# Swapping side chains on a nanobody against TsaE

A lone arginine stands out on a mostly helical, alanine-rich patch of TsaE, a tRNA threonylcarbamoyladenosine biosynthesis protein from a Parvularculaceae bacterium. That patch is the target site for a nanobody. Every structure and effect on binding described here comes from computer prediction, not measurement.

Target sequence: MTDLEIRLRDETETAALGAALAPRLRRGDVVCLSGPLGVGKTTFARGVVATLAGERAPSPTFAMAEAYATPLGPLWHFDLYRLAAAREAIELGIEDALSDICLIEWPERIAAMLPEGALLVRLDADGAGRIARFAGGGDWRARLKGFRESLKEAR

Starting nanobody: QVQLQESGGGSVQPGGSLTLSCAASGYIGGVIIYGWFRQAPGKENEGVAAIYAYFNFKTYADSVKGRFTISRDNAKDTVYLRMNSLKPEDTAIYYCASLVYDSRSNRAYYYWGQGTQVTVSS

Here is the predicted structure of the unmutated complex.
């Protein structure tokens, strides 16, 4: 079920959409980024990171994760493409990170660990561009309605 | 690279108004956000207002909501910060900044102007 759908013309717009979502995030939010390899999941995530963390450098943690200090607390960016087994996620500290702000690429690798209130963002090819589809449990239906309205008001 | 030049700073009494301008030049093609930041003496740099290029919406720090307005003149590549009802707490160096996406590195970077002083004192 899709609560919001946005067409994106290029990778700059993908980064810009991540940046636009960032002020809507709160401590404890988990954002799951899915879609084919190379579709722009990392681009989206880095738009979020740059907006929330500014110029703060990531803290090196583990091979599949970057952590950032933000005014809302820690922000984690996981890329689980190379995760061999879901049990490795415990060693990466993902369970503890889920109480912070998390951006998770390839979230299906840890589907059983994901909170029901996570925001789901799927990116797919759409001709020369991309399409982003947002859905989520908890209060995300209301939050996405507000997000949609703010994107329209930019005109 | 994008280059940013602020103007419009100065001294004003409490309750007064100022409008800051930020002229953008050079390569502006990857800019996704224009913003105003400020740094008061002895304090960390803080975001004040932002206007988003591709989605054209605006955000404000809670301390300035209802008093400050960010706007953009796309024809002149200029961003404005209209500051009303100024308080001594608004005294700071104000910086124009832009967040620019770089497709080569797949990262976004901030670029900064030189800053303009705003002083609010009785």
């Amino acid at each position: 079920m899709t609560d919001l759908e946005i067409r994106l013309r290029d990778e700059t717009e993908t980064a810009a959409l991540g940046a636009a979502l960032a002020p809507r995030l709160r401590r404890g939010d988990v954002v799951c980024l899915s879609g084919p390899l190379g579709v722009g999941k990392t681009t989206f995530a880095r738009g979020v990171v740059a907006t929330l963390a500014g110029e703060r450098a990531p803290s090196p943690t583990f091979a599949m994760a970057e952590a950032y200090a933000t005014p809302l607390g820690p922000l984690w960016h996981f890329d689980l493409y190379r995760l061999a087994a879901a049990r490795e996620a415990i060693e990466l500290g993902i369970e503890d990170a889920l109480s912070d702000i998390c951006l998770i690429e390839w979230p299906e690798r840890i589907a059983a660990m994901l909170p029901e209130g996570a925001l789901l963002v799927r990116l797919d090819a759409d001709g020369a561009g991309r399409i982003a589809r947002f859905a989520g449990g908890g209060d995300w239906r209301a939050r996405l309605k507000g997000f949609r309205e703010s994107l329209k008001e930019a005109r | 690279q994008v280059q940013l030049q602020e103007s419009g700073g100065g001294s004003v009494q409490p309750g007064g108004s100022l409008t800051l301008s930020c002229a953008a030049s050079g390569y502006i093609g990857g800019v996704i956000i224009y913003g105003w930041f400020r740094q008061a003496p002895g304090k960390e740099n803080e975001g004040v207002a932002a206007i988003y290029a591709y989605f054209n919406f605006k955000t404000y720090a809670d301390s300035v909501k209802g008093r400050f307005t960010i706007s953009r003149d796309n024809a002149k590549d200029t961003v404005y910060l209209r500051m009303n009802s100024l308080k001594p707490e608004d005294t700071a160096i104000y910086y124009c900044a832009s967040l620019v996406y770089d497709s080569r590195s797949n990262r976004a970077y901030y670029y900064w102007g030189q800053g303009t002083q705003v002083t609010v004192s009785s």

Numbering runs sequentially along each chain, not by an antibody scheme. Swaps are always in the binder, and each mutant is compared with the parent sequence, the best design so far.

## F57→A

The binder's F57, in CDR2, rests against target S150. Suppose alanine takes its place: what happens to binding?

It is predicted to weaken sharply. The mutant cannot be placed reliably on the target, perhaps because a methyl group is too short to reach the helix carrying S150.

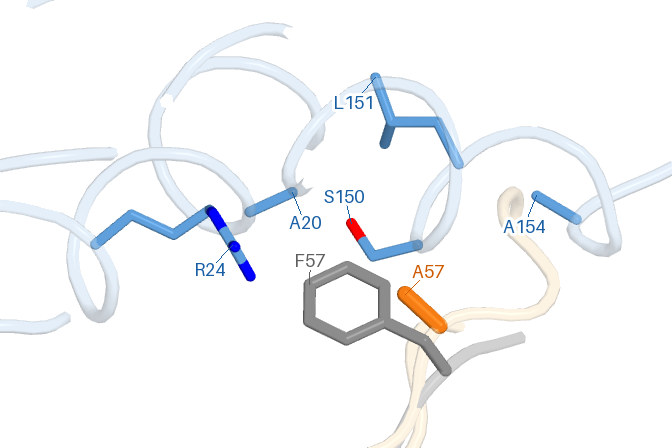
F57→A is shown near target A20, S150 and L151, with the old side chain gray, the new one orange and target residues blue. Each close-up shows one of several predicted models, with close polar atoms joined by dashes; the text follows the consensus of the predictions, so the two can differ.

## L99→P

L99, in CDR3, lies against target A50. Does L99→P reduce the binder's predicted affinity?

Yes, greatly, and no dependable arrangement of the complex emerges. Proline shortens the nonpolar side chain and constrains the backbone, either of which could unsettle the base of the loop.

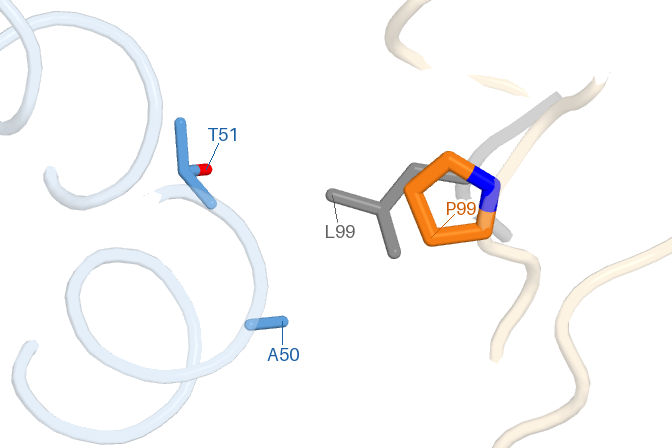
L99→P is laid onto the parent's pose beside target A50 and T51.

## A108→F

A108, in CDR3, only grazes target A50. Is A108→F likely to be beneficial, detrimental or neutral?

Beneficial, by prediction, and this mutant becomes the parent sequence. The ring reaches target A15, R46, G47 and A50, probably filling room left by their mostly small side chains. Binder R107 also no longer sits close to the like-charged target R46, which may help. The binder's I32 and N106 stop leaning on target A15 and T43, respectively.

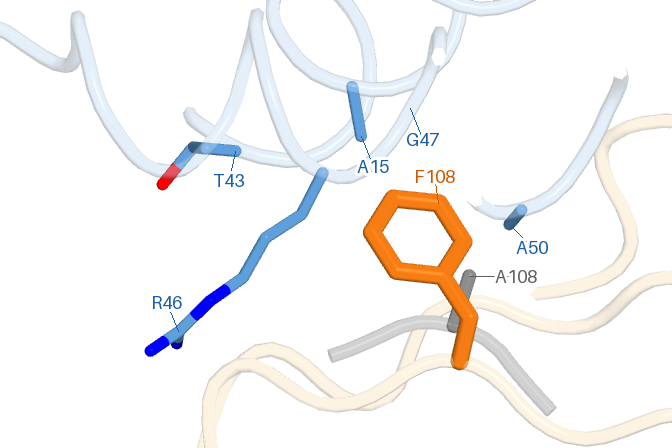
A108→F is shown among target A15, R46, G47 and A50.

## Y52→F + Y101→S + S103→G

In CDR2, Y52 touches target A19 and A20 and hydrogen-bonds to the A19 backbone. In CDR3, Y101 covers target E11, T12, A15 and T43 and hydrogen-bonds to E11, which S103 brushes. Do these swaps do anything to binding?

Yes, they weaken it severely in the model. F52 loses the hydrogen bond but adds target P23 and T51, while S101 and G103 make only glancing contacts. New contacts from binder N106 and Y110 do not compensate. Losing the ring at 101 is a plausible cause, though the swaps cannot be separated.

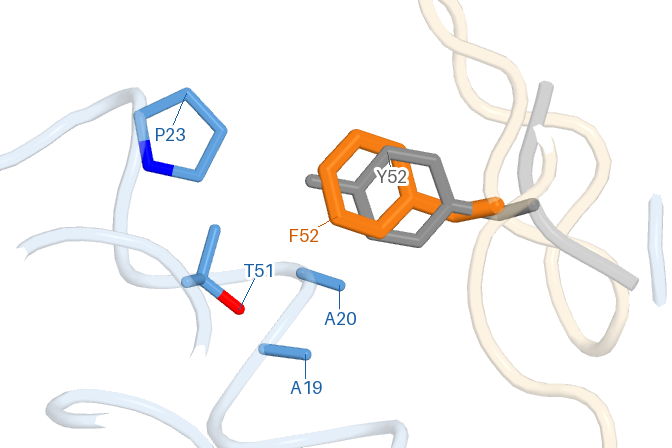
Y52→F is shown beside target A19, A20, P23 and T51.

## Y54→G + F55→A + S103→T

In the binder's CDR2, Y54 lies across target T12, E13 and A16, and F55 meets target A16, L17, A20, L151 and A154. S103 skims target E11. What happens when the binder carries all three swaps?

Predicted binding deteriorates badly, leaving the binder's position uncertain. Removing two neighboring rings probably strips away much buried surface, but no single swap can be blamed.

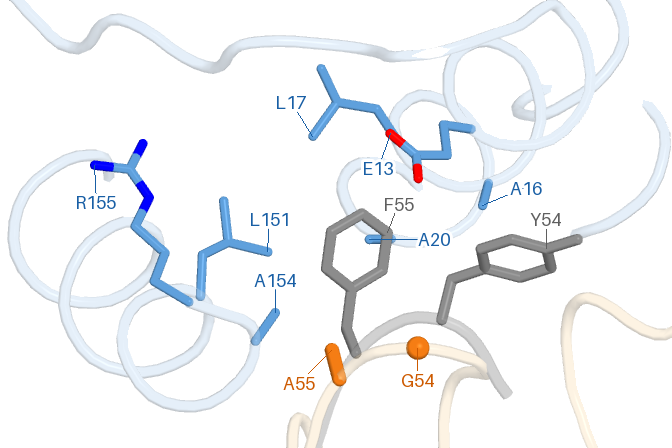
F55→A and Y54→G are shown with target E13, A16, L17 and L151.

## Y52→L

Y52 sits over target A19 and A20, its hydroxyl bonded to the A19 backbone. Suppose it becomes leucine: how does binding respond?

It probably weakens a great deal. L52 retains only target A20, while binder I33 picks up A19. The lost contacts may contribute, as may a branched side chain fitting poorly where a flat ring lay, but the contacts alone do not settle the cause.

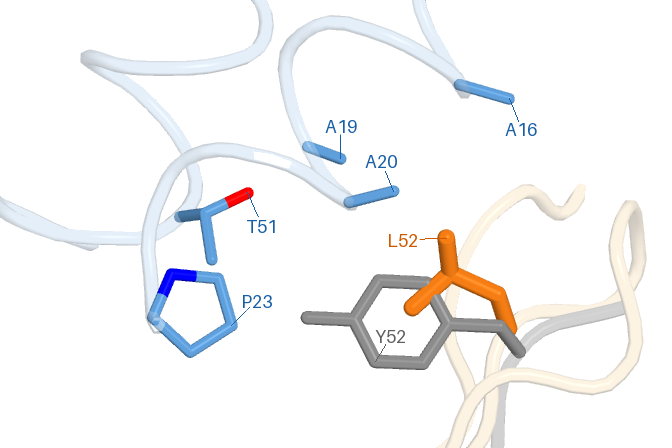
Y52→L is shown near target A16, A19 and A20.

## F57→L

In the current parent sequence, F57 touches target A20, P23 and S150. Does F57→L lower the computed affinity?

No, it raises it, and the swap joins F108 in the parent sequence. L57 keeps target A20 and S150 and lets go of P23, so added contact does not explain the gain. Leucine may fit between these helices more comfortably than a ring, while offering reach that alanine lacks.

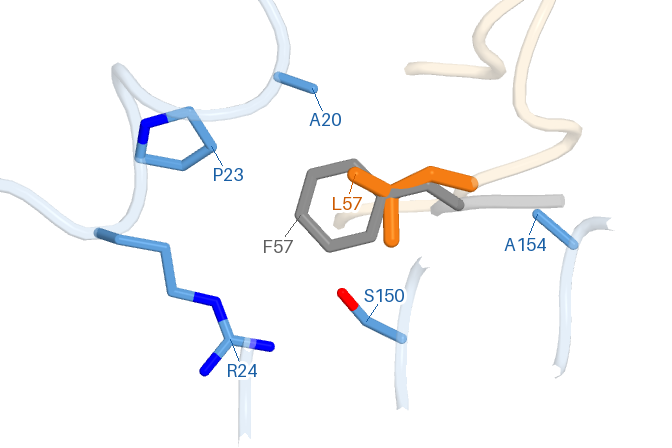
F57→L is shown with target A20, P23 and S150.

## Y110→W

Y110, in CDR3, hydrogen-bonds to the backbone of target A50 and lies along target loop residues G54 and E55. Would you call Y110→W beneficial, detrimental or neutral?

Neutral, as modelled, so the parent sequence keeps tyrosine. Tryptophan preserves the same contacts and hydrogen bond, suggesting that either aromatic donor can serve here.

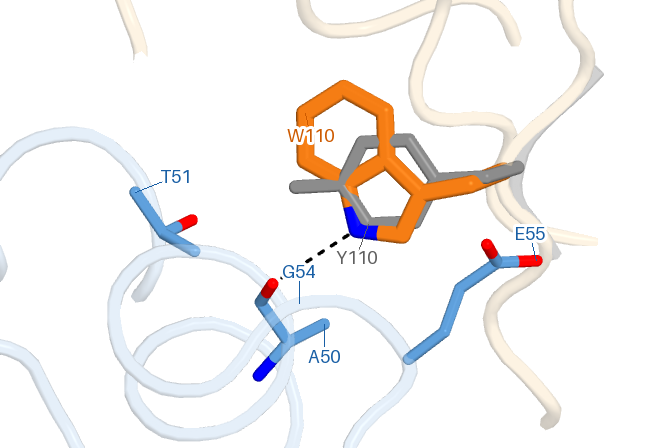
Y110→W is shown beside target A50, G54 and E55.

## I32→F

I32, in CDR1, sits against target A16. Does I32→F affect binding at all?

Yes, the prediction is much weaker binding, with no well-defined complex. The binder may lie too close to this helix to accommodate a longer, rigid side chain.

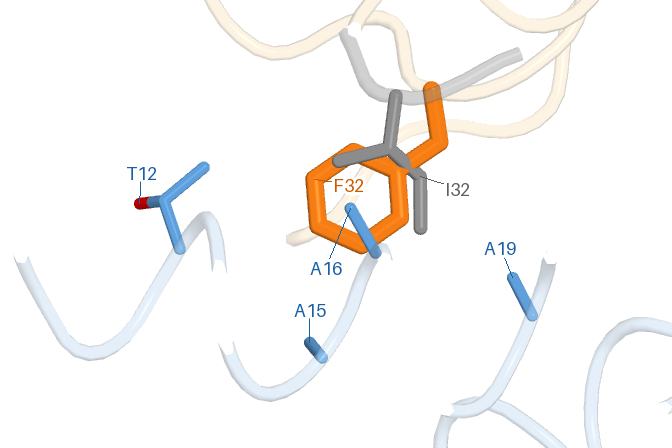
I32→F is shown near target A15, A16 and A19.

## I33→P + Y54→H + Y110→M

Binder I33, in CDR1, contacts target T51, and binder Y54 covers target T12, E13 and A16. Y110 bonds to the target A50 backbone and touches target G54 and E55. What becomes of binding with these swaps?

It is expected to fall steeply, and the model finds no convincing placement. Proline may distort CDR1, histidine offers a smaller ring, and methionine's side chain cannot donate the hydrogen bond. Any of these could contribute.

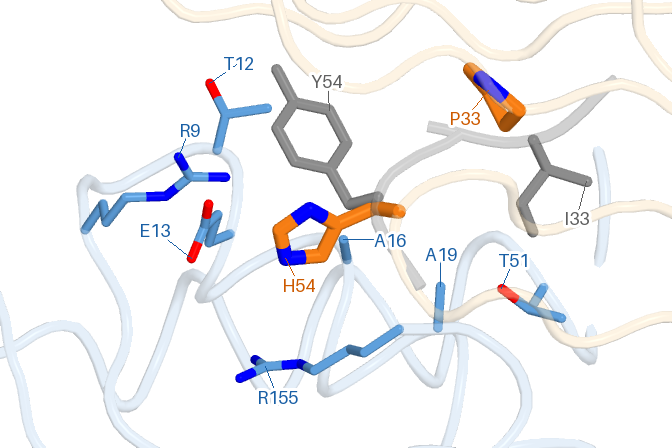
Y54→H and I33→P are laid onto the parent's pose near target T12, E13, A16 and T51.

## S103→E

S103 makes only fleeting contact with target E11. Suppose glutamate is introduced here: what follows for binding?

Probably little change, and the swap is not kept. E103 comes near the like-charged target D10 without an evident penalty, perhaps because it stays exposed to water at the rim of the interface.

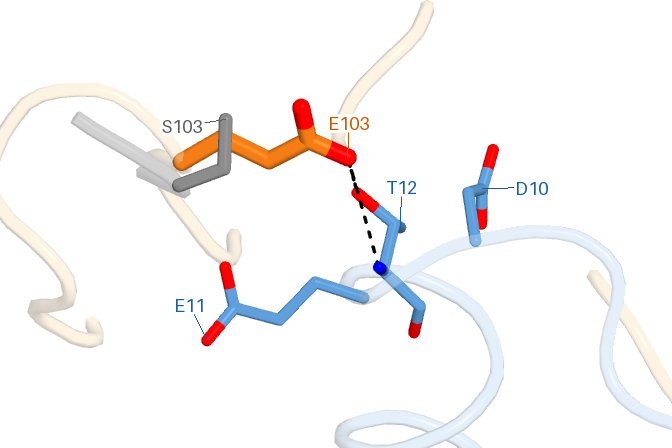
S103→E is shown near target D10, E11 and T12.

## Y101→R

Y101 spreads over target E11, T12, A15 and T43. Does Y101→R cost the binder predicted affinity?

Yes, a great deal. Arginine forms a salt bridge with target E11 and a hydrogen bond to T12, and binder W112 gains contact with target E55. However, position 101 loses target A15 and T43. The new polar bonds apparently cannot replace a ring's broad coverage.

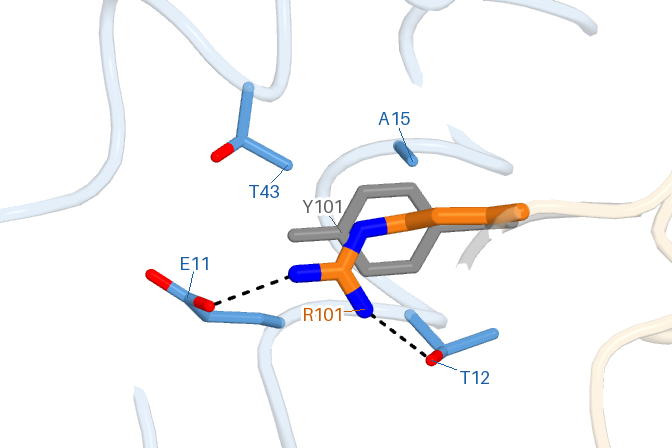
Y101→R is shown with target E11, T12, A15 and T43.

## I33→V + N56→V + Y101→G

I33 meets target T51, N56 in CDR2 meets target A154, and Y101 spans target E11, T12, A15 and T43. Is this combination beneficial, detrimental or neutral?

Strongly detrimental, by prediction, and the binder has no settled position. Deleting the side chain at 101 is a likely contributor, although the two valines are not tested separately.

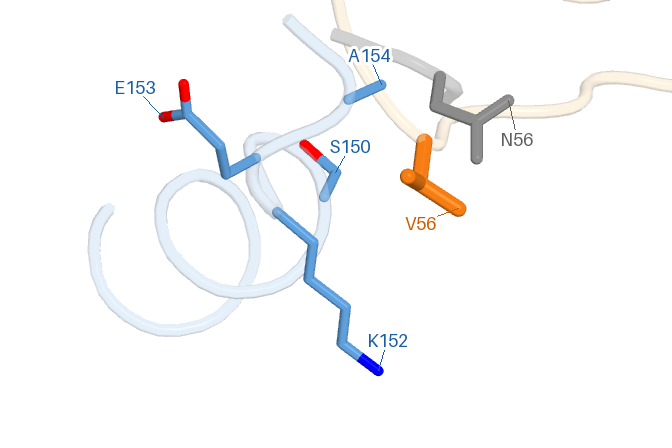
N56→V is shown near target S150, E153 and A154.

## Y101→F

Y101 presents its ring to target E11, T12, A15 and T43. Does removing its hydroxyl with Y101→F do anything to binding?

Not really: computed binding is about the same, and tyrosine stays. Phenylalanine touches the same target residues. Together with the arginine mutant, this suggests that the ring matters more than polar bonding.

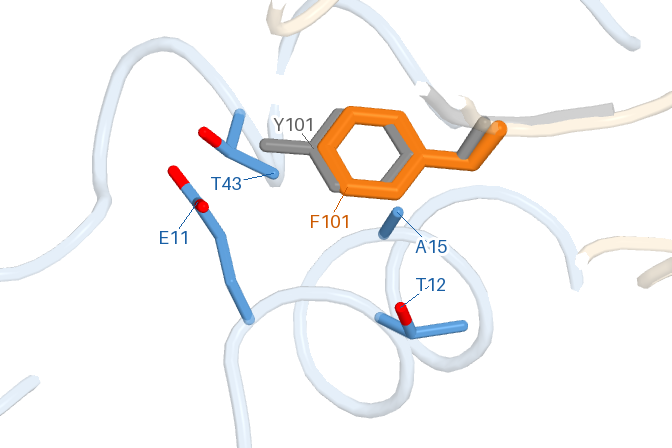
Y101→F is shown against target E11, T12, A15 and T43.

## Y52→K + Y54→F + F55→I

Binder Y52 contacts target A19 and A20 and bonds to the A19 backbone. Binder Y54 covers target T12, E13 and A16, while binder F55 reaches target A16, L17, A20, L151 and R155. What happens to binding when all three change?

It probably deteriorates sharply, and no trustworthy complex is obtained. Lysine brings a charge to an alanine surface, and isoleucine may not bridge the helices as a ring does. The individual effects remain unknown.

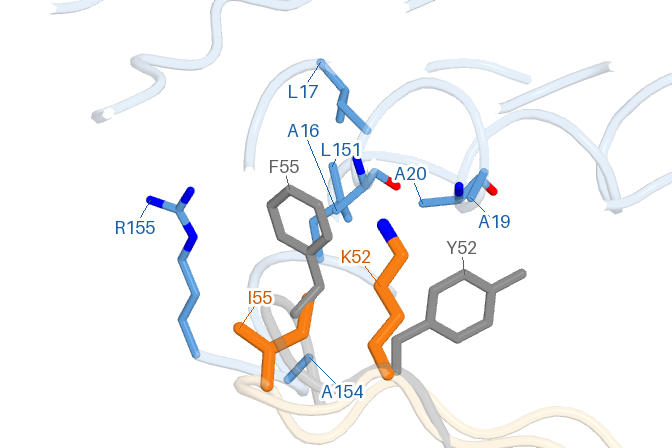
F55→I and Y52→K are laid onto the parent's pose near target A16, A19, A20 and L151.

## L57→Y + Y101→N + S103→K

L57 touches target A20 and S150, Y101 covers target E11, T12, A15 and T43, and S103 brushes E11. Suppose these swaps arrive together: how does binding fare?

It is predicted to weaken greatly, with the docking left unresolved. Renewed bulk at 57 and a missing ring at 101 would both fit the earlier mutants, but neither is isolated here.

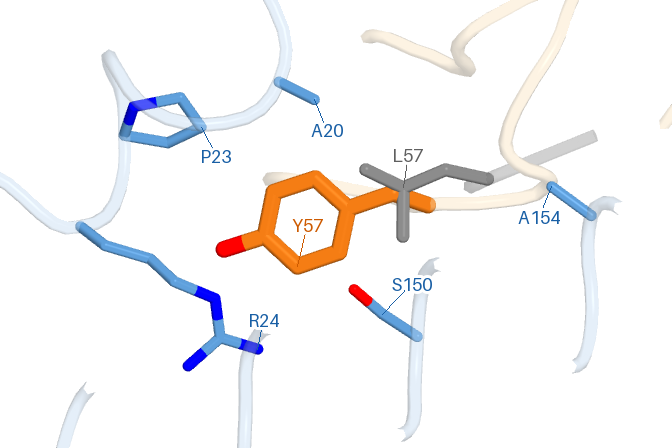
L57→Y is shown near target A20, P23 and S150.

## L57→G

L57 lies between target A20 and S150. Does L57→G reduce the modelled affinity?

Yes, by a wide margin. Glycine hardly reaches target S150, and both it and binder F55 are out of contact with target A20. As with alanine, too little side chain seems to leave this part of CDR2 unsupported.

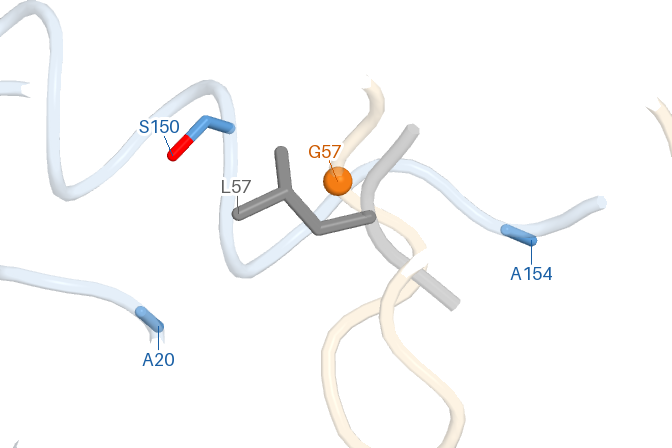
L57→G is shown with target A20, S150 and A154.

## Y52→H + A53→P + N56→G

All three positions lie in CDR2. Y52 touches target A19 and A20 and bonds to the A19 backbone, A53 has no consistent partner, and N56 meets target A154. Is this set beneficial, detrimental or neutral?

Beneficial, in the prediction, and it becomes the parent sequence. H52 only skims target A19, A20 and P23, G56 grazes A154, and P53 still has no lasting contact. Binder I32 gains target A15 and binder I33 gains target A19, while binder F55 loses target A20.

The tyrosine's hydrogen bond is evidently dispensable in this setting. Proline and glycine may favor a loop shape that seats CDR1 better, but no one swap can take the credit.

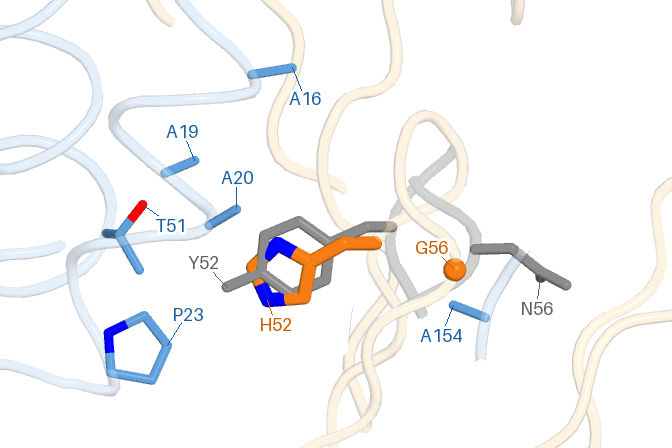
Y52→H and N56→G are shown near target A19, A20, P23 and A154.

## The resulting design

The best design carries Y52→H + A53→P + N56→G + F57→L + A108→F. It is predicted to bind far better than the starting nanobody, with a confidently modelled interface.

Final sequence: QVQLQESGGGSVQPGGSLTLSCAASGYIGGVIIYGWFRQAPGKENEGVAAIHPYFGLKTYADSVKGRFTISRDNAKDTVYLRMNSLKPEDTAIYYCASLVYDSRSNRFYYYWGQGTQVTVSS

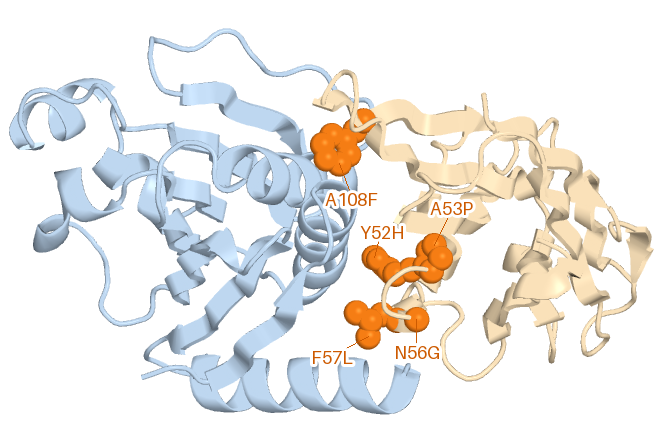
The whole final complex shows the target in pale blue and the binder in pale orange, with side chains that differ from the start as orange spheres.

## What this target wants from a binder

The predictions favor well-fitted nonpolar side chains over the target's small helical residues. In CDR3, that means phenylalanine at 108 against target A15, R46, G47 and A50, and tyrosine or phenylalanine at 101 over target E11, T12, A15 and T43. Binder L99 rests on target A50, whose backbone accepts a hydrogen bond from tyrosine or tryptophan at 110. Framework W112 bonds to target E55, though it is never varied.

In CDR2, leucine is the favored size at 57, where it finally contacts target A20, F147, S150 and L151. Binder Y54 covers target T12, E13 and A16, and binder F55 meets target A16, L17 and L151. Both rings look worth keeping, although they are changed only in combinations. H52, P53 and G56 are favored as a set. In CDR1, I32 lies on target A15 and A16, and I33 on target A19 and T51.

The predictions argue against alanine or glycine at 57, phenylalanine at 32, proline at 99, leucine at 52, and trading the ring at 101 for a salt bridge. Position 103, at the rim, tolerates glutamate but gains nothing from it.